Engineer: The surface this nanobody covers on TusB, a sulfurtransferase complex subunit from Simiduia, takes in a helical face and the strand at the target's C-terminus.

The target sequence is: MTTLHIVSKSLANADVQIALVTAQKKDAIVLIGDAVYALFDKSTIETKAKIFALSPDLNARGLDISTDTIQTIVELVDYAGFVKLTESHHPIVSWY

The starting nanobody is: EVQLVESGGGLVQPGGSLRLSCAASGRTSRTLFMGWYRQAPGKGRELVAGILAGDGSTGYADSVKGRFTISRDNAKNTLYLQMNSLRPEDTAVYYCAFLIAASPTPPSEVHRYWGQGTLVTVSS

A model of the two together, with the target as the first chain:
């Protein structure tokens, strides 16, 4: 099993950046809440882990990445996908 | 310790309605996600509806959209599932689950808690 990082605060935060840099390729990072704004500042996204973003949180903020190249490094998930991530990773760690 | 107790299940005819309740007790102050799941005989457990605690946004499985409504009452510390227009394929044991951060300071491990389940049978 590999770690799931649930991030709901700015990726510019130092402790989050350390987690991103040290994460392994098998780890997952899911951006929720205001953390989804990081998709529009690619300089804060430096990690070996898979990056997911909760699409309802993008939609609630009026954000659309359908034509953005960021889609090559981030996968959108709905609530069912979010739940699947929490079931397929251990431990689960929240950054708030 | 967190405890979740579901209630409100029963036998109902197709087209009928039921309201499920999930009363939560213990330390729930750092809940990240609350959801209703169901498990039909011989099948895996599936998410039916969920709420993110932060912004209160909700999501539903395609099979229940427009028929089921998830809601919470923070004063009673209770999660609800209003089920309308019930169909035989909705027959299952329904469970509530909470994802709760264990520590008041990040980074925090997150634990999943389950209720005991409540049976819903939709049959003519």

How do they meet?

Analyst: Every structure and outcome here is computed, with no laboratory measurement behind it. Numbering runs sequentially along each chain, not by an antibody scheme. Binder Phe33 in CDR1, framework Tyr37 and Leu47, Leu52 in CDR2 and Leu99 in CDR3 cover the target helix bearing Tyr79, Phe82, Val83 and Thr86. Further along, CDR3 follows the target from Ile92 to Tyr96.

Engineer: Does mutating the binder's serine 103 to threonine favour binding or disfavour it?

Analyst: Neither, the prediction suggests, so the starting design remains the current lead. Both residues hydrogen-bond to target Tyr96 through the CDR3 backbone, which probably makes the extra methyl group unimportant.

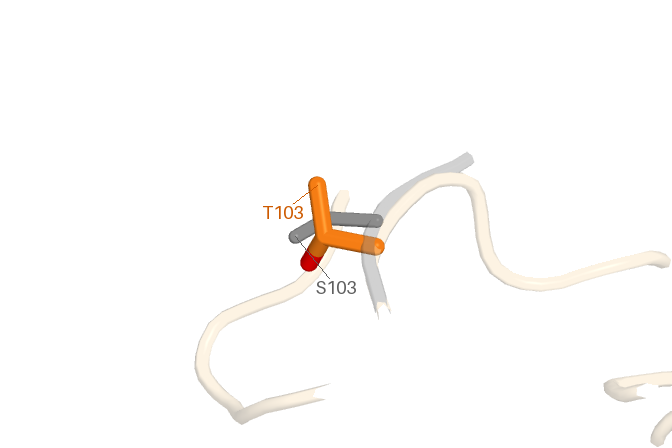
Serine 103 to threonine, with the old side chain gray and the new one orange; target residues, blue in close-ups, are too distant to appear here. In every panel, a dashed line is a polar contact in that particular model; the discussion ignores those that don't recur across predictions.

Engineer: Do glycine 50 to asparagine and serine 108 to alanine improve complementarity at the interface?

Analyst: Yes, predicted binding improves, and this becomes the current lead. In CDR2, Asn50 rests against target Tyr79, which glycine only grazed. In CDR3, Ala108 keeps serine's backbone bond with target Ser94 and its contact with Tyr96. The added packing may help, but this step cannot separate the two mutations.

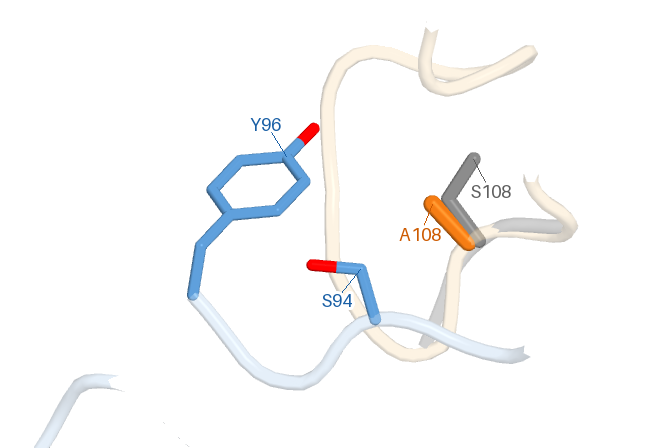
Serine 108 to alanine, beside target Ser94 and Tyr96.

Engineer: Could you help me understand how phenylalanine 33 to isoleucine, with leucine 99 to valine, affects recognition?

Analyst: Predicted recognition suffers greatly, and the pair is dropped. Phe33 lay against target Phe82 and Val83, and Leu99 against target Thr86. The mutant cannot be placed reliably. Smaller, beta-branched side chains may leave the helix poorly covered, though either mutation could be responsible.

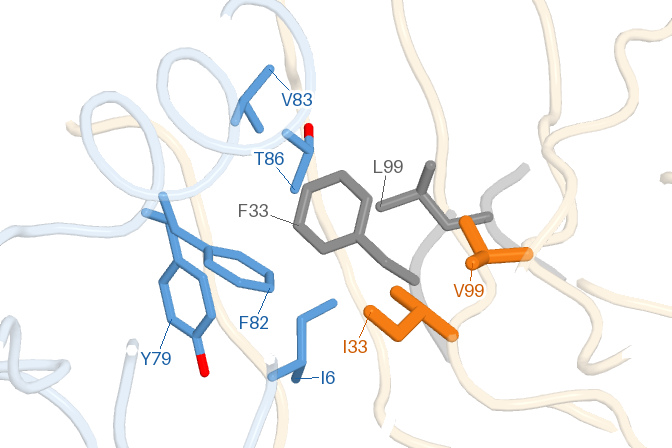
Phenylalanine 33 to isoleucine and leucine 99 to valine, near target Phe82, Val83 and Thr86.

Engineer: Is proline 107 to leucine favourable or unfavourable?

Analyst: Unfavourable for predicted binding, so proline stays. Leucine keeps the contact with target Trp95 and adds Val93, while binder Pro106 gains a backbone bond with target Tyr96. However, binder Ser103, Pro104 and Thr105 lose theirs to that residue. Proline's rigid ring probably helps shape this part of CDR3.

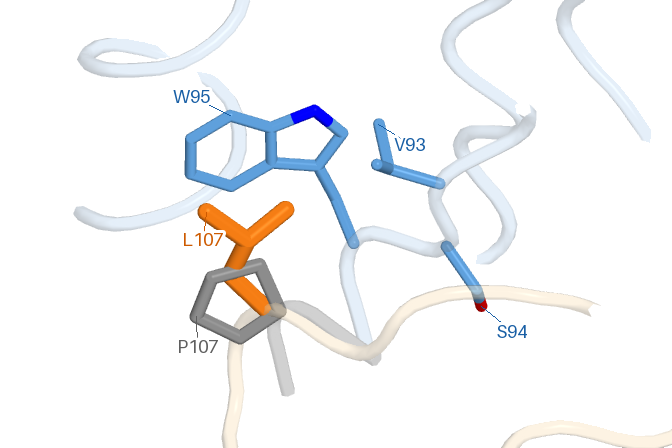
Proline 107 to leucine, with target Val93, Ser94 and Trp95.

Engineer: Does valine 110 to methionine make the surfaces more complementary?

Analyst: No, modelled binding worsens, and valine is retained. Either residue pairs its backbone with target Ile92 and sits against Ile92 and Ser94, and binder Leu32 even gains contact with target Ile6. The contacts don't explain the decline.

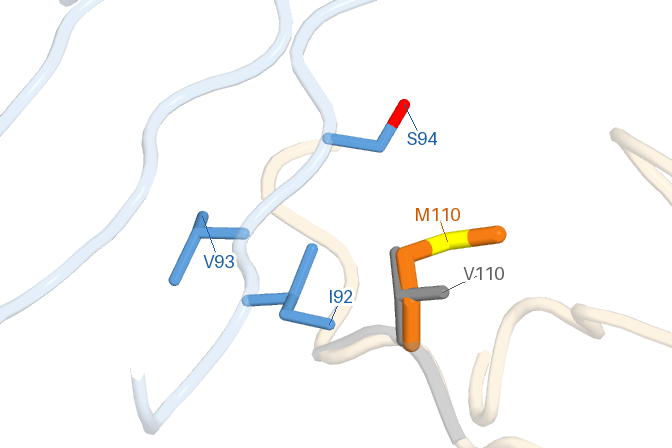
Valine 110 to methionine, alongside target Ile92, Val93 and Ser94.

Engineer: What does leucine 99 to proline do to recognition?

Analyst: It is predicted to suffer severely, so the current lead stands. Leucine touched target Thr86, whereas the proline variant has no dependable bound structure. Proline removes a backbone hydrogen-bond donor and may distort the base of CDR3. Like the earlier valine, it also lacks leucine's reach.

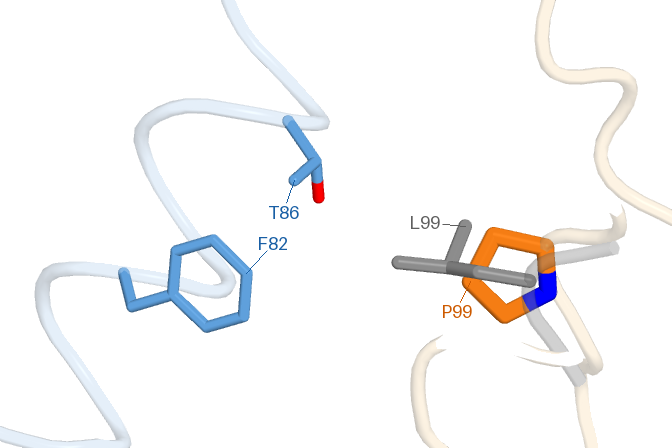
Leucine 99 to proline, near target Phe82 and Thr86.

Engineer: Do asparagine 50 to threonine and alanine 108 to threonine favour binding or disfavour it?

Analyst: They strongly disfavour it in the prediction, and neither is kept. Asn50 met target Tyr79, and Ala108 lay along target Ser94 and Tyr96. The new contacts are too uncertain to describe. Branching close to the backbone might crowd either site.

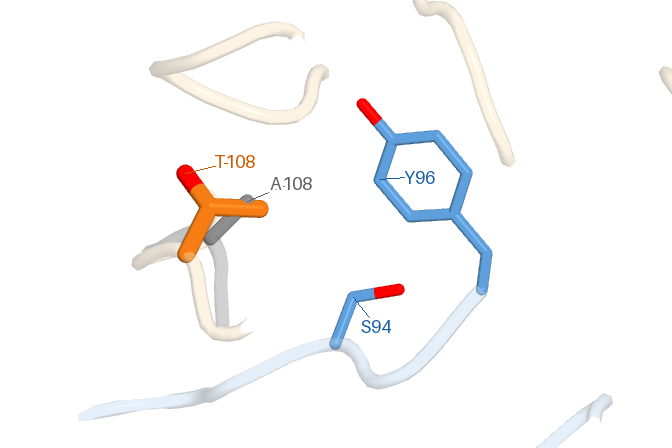
Alanine 108 to threonine, beside target Ser94 and Tyr96.

Engineer: Is the fit improved by proline 106 to isoleucine plus valine 110 to tryptophan?

Analyst: No, computed binding is far worse, and both are discarded. Pro106 nestled against target Trp95 and Tyr96, and Val110 against target Ile92 and Ser94. No trustworthy arrangement emerges afterwards. Losing proline could loosen the loop, or tryptophan could be too bulky for the strand pairing.

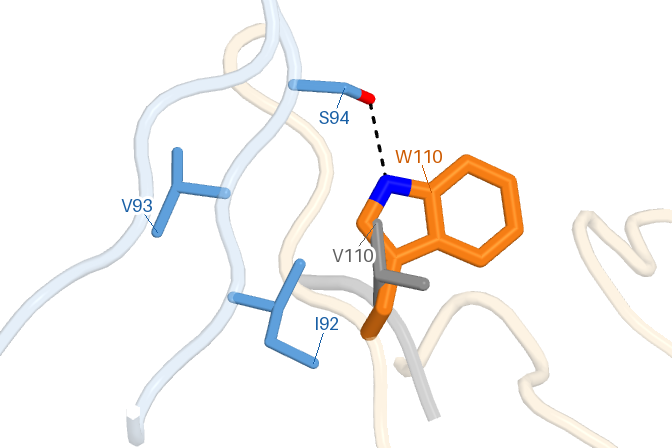
Valine 110 to tryptophan, with target Ile92, Val93 and Ser94.

Engineer: I wonder how glycine 59 to aspartate affects recognition.

Analyst: Recognition is expected to suffer, so glycine stays. Aspartate presses on target Tyr79, which this CDR2 position only brushed before. Meanwhile binder Leu47 loses target Tyr79, and binder Phe33 loses target Phe82. The added side chain seems to disturb its neighbours' packing.

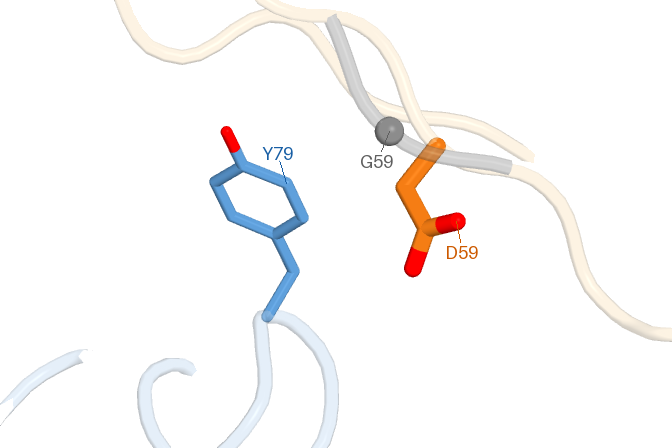
Glycine 59 to aspartate, next to target Tyr79.

Engineer: Does glycine 54 to isoleucine help binding or hinder it?

Analyst: It helps predicted binding greatly and joins the current lead. Glycine had no consistent partner, while isoleucine reaches from CDR2 to skim target Ser8 and Gly33. Such light contact doesn't explain so large a gain. Isoleucine might restrict the loop's flexibility, but that is conjecture.

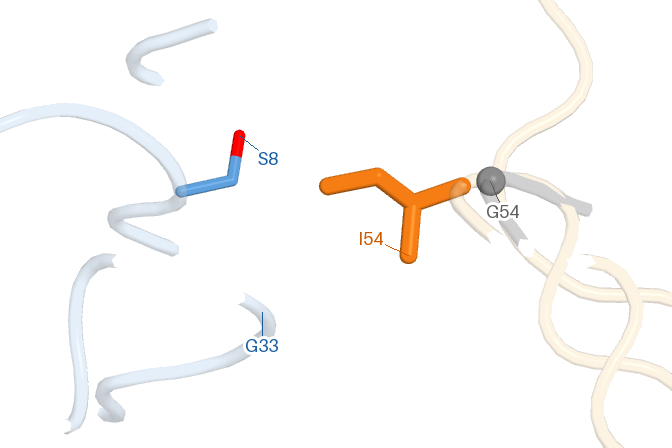
Glycine 54 to isoleucine, near target Ser8 and Gly33.

Engineer: Does reverting asparagine 50 to glycine and alanine 108 to serine improve complementarity?

Analyst: No, modelled binding worsens sharply, so Asn50 and Ala108 remain. Gly50 hardly reaches target Tyr79, and Ser108 keeps its backbone bond with target Ser94 but no longer leans on Tyr96. Binder Ser57 gains a backbone bond to target Tyr79, apparently too little to compensate. The pair matters, though each member's share is unknown.

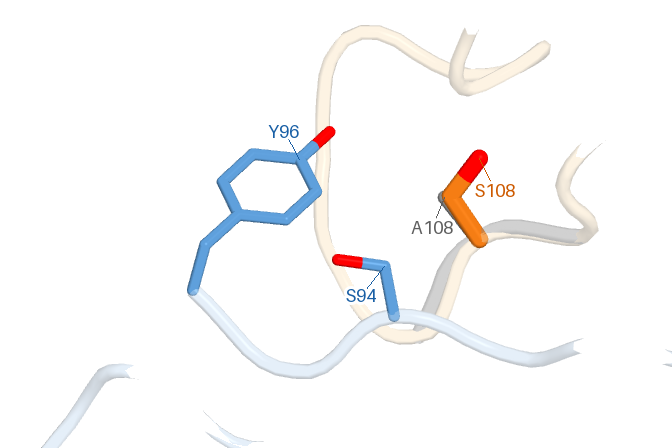
Alanine 108 to serine, beside target Ser94 and Tyr96.

Engineer: How well is the target recognised after serine 57 to leucine and glutamate 109 to valine?

Analyst: Predicted recognition improves, and both enter the current lead. Position 57 trades a hydrogen bond to target Tyr79 for nonpolar contact with Ala60, and binder Asp55 gains a salt bridge with target Arg61. In CDR3, position 109 gives up target Pro91 and just brushes Ile92. The CDR2 changes are a plausible cause, but neither mutation is isolated.

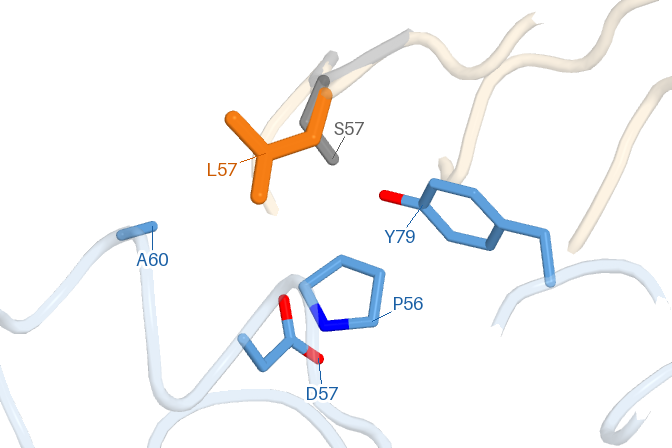
Serine 57 to leucine, among target Pro56, Asp57, Ala60 and Tyr79.

Engineer: Do glycine 59 to alanine and valine 109 to methionine favour binding or disfavour it?

Analyst: They are predicted to disfavour it and are set aside. Light touches give way to packing, Ala59 on target Tyr79 and Met109 on target Pro91. Other contacts form too, but binder Leu47 loses target Val83, and binder Thr105 loses its bond to target Tyr96. As with aspartate, a side chain at 59 may unsettle Leu47, although methionine could contribute.

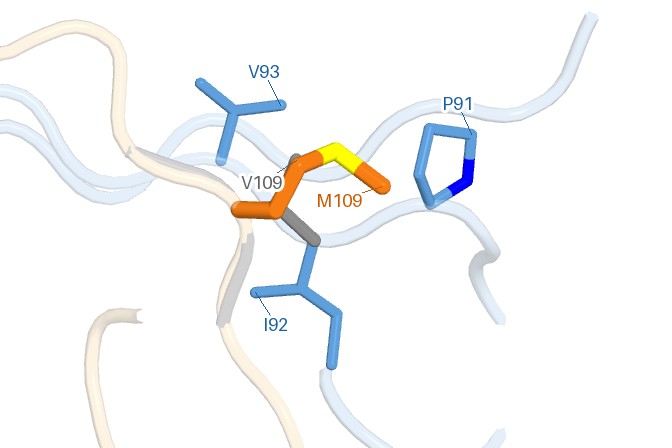
Valine 109 to methionine, with target Pro91, Ile92 and Val93.

Engineer: Do phenylalanine 33 to tyrosine and leucine 52 to tyrosine give a better fit?

Analyst: No, computed binding falls steeply, leaving the current lead unchanged. Phe33 covered target Phe82 and Val83, and Leu52 met target Tyr79. The mutant's placement is unresolved. This largely nonpolar patch may not accept a buried hydroxyl at 33 or a larger ring at 52.

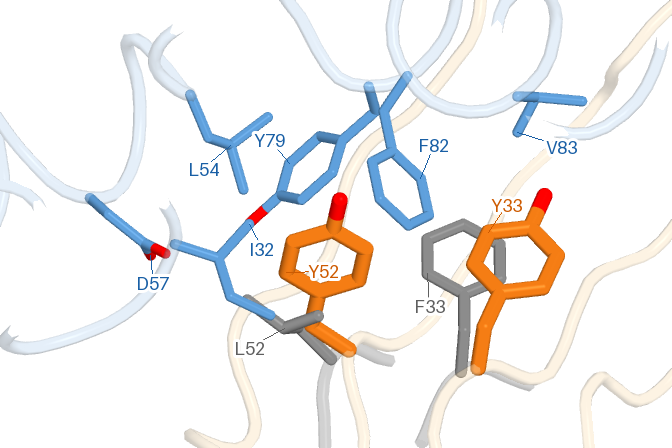
Leucine 52 to tyrosine and phenylalanine 33 to tyrosine, near target Leu54, Tyr79, Phe82 and Val83.

Engineer: Can you explain the effect of phenylalanine 33 to arginine on recognition?

Analyst: Predicted recognition suffers badly, so phenylalanine stays. Its ring lay on target Phe82 and Val83, and no credible complex emerges with arginine. Burying a charge there would probably be costly. This single mutation points to Phe33 mattering in itself.

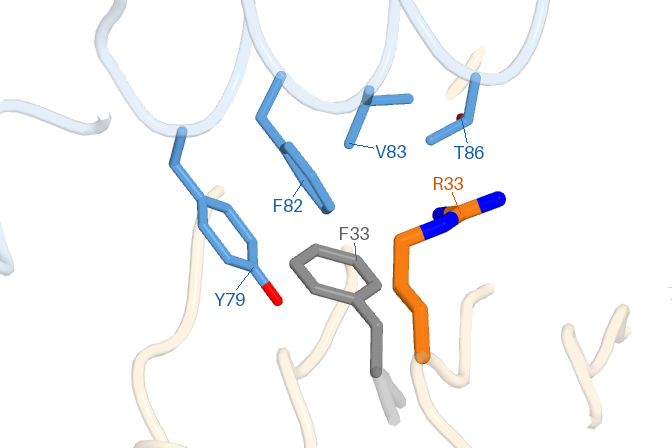
Phenylalanine 33 to arginine, with target Tyr79, Phe82, Val83 and Thr86.

Engineer: Does valine 109 to leucine work for binding or against it?

Analyst: Neither, it seems from the prediction, and valine is kept. Valine grazes target Ile92, while leucine skims Pro91, Ile92 and Val93. Neither packs firmly, which may explain the tolerance.

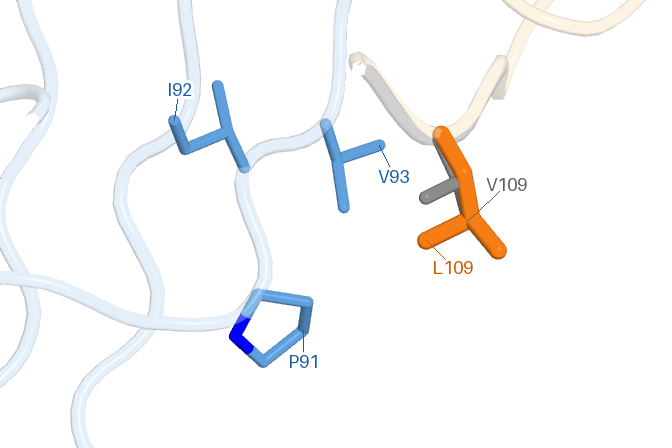
Valine 109 to leucine, alongside target Pro91, Ile92 and Val93.

Engineer: Do aspartate 55 to asparagine and proline 104 to isoleucine improve complementarity?

Analyst: No, predicted binding worsens, and neither is adopted. Asn55 replaces a like-charge approach to target Asp57 with a hydrogen bond, but forfeits the salt bridge to target Arg61. Ile104 loses proline's backbone bond to target Tyr96, and binder Ser103 loses its own. Either loop's losses could outweigh the relieved repulsion.

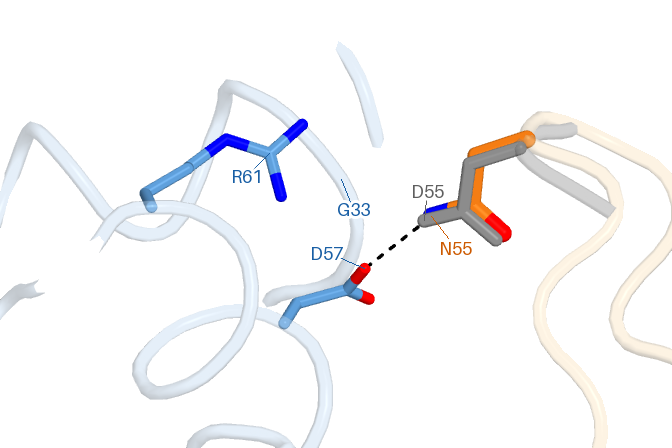
Aspartate 55 to asparagine, near target Gly33, Asp57 and Arg61.

Engineer: Which design comes out best overall?

Analyst: The one combining glycine 50 to asparagine, glycine 54 to isoleucine, serine 57 to leucine, serine 108 to alanine and glutamate 109 to valine. Its interface is modelled with confidence, and its predicted binding is far better than the starting design's.

Its sequence is: EVQLVESGGGLVQPGGSLRLSCAASGRTSRTLFMGWYRQAPGKGRELVANILAIDGLTGYADSVKGRFTISRDNAKNTLYLQMNSLRPEDTAVYYCAFLIAASPTPPAVVHRYWGQGTLVTVSS

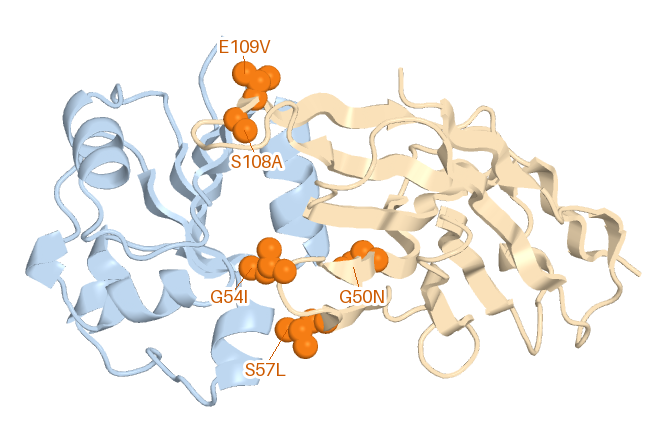
The whole final complex, with the target pale blue, the binder pale orange and side chains that differ from the start as orange spheres.

Engineer: What does this target want from a binder?

Analyst: The predictions favour close, nonpolar cover of target Tyr79, Phe82, Val83 and Thr86, supplied by binder Phe33, Tyr37, Leu47, Leu52 and Leu99, with binder Arg112 hydrogen-bonding to that threonine. Along the target's C-terminal strand, they favour backbone pairing through compact residues, binder Ala108 and Val110, and prolines at binder 106 and 107 against target Trp95.

In CDR2, Ile54 gives the clearest single predicted gain. Asn50 is favoured together with Ala108, and Leu57 together with Val109, where leucine serves about equally well. An acidic residue at binder 55 can pair with target Arg61.

The predictions argue against charge at binder 33, proline at 99, larger residues at 110 and probably any side chain at 59. They also caution against adding contacts at the expense of existing helix packing or the CDR3 backbone bonds to target Tyr96.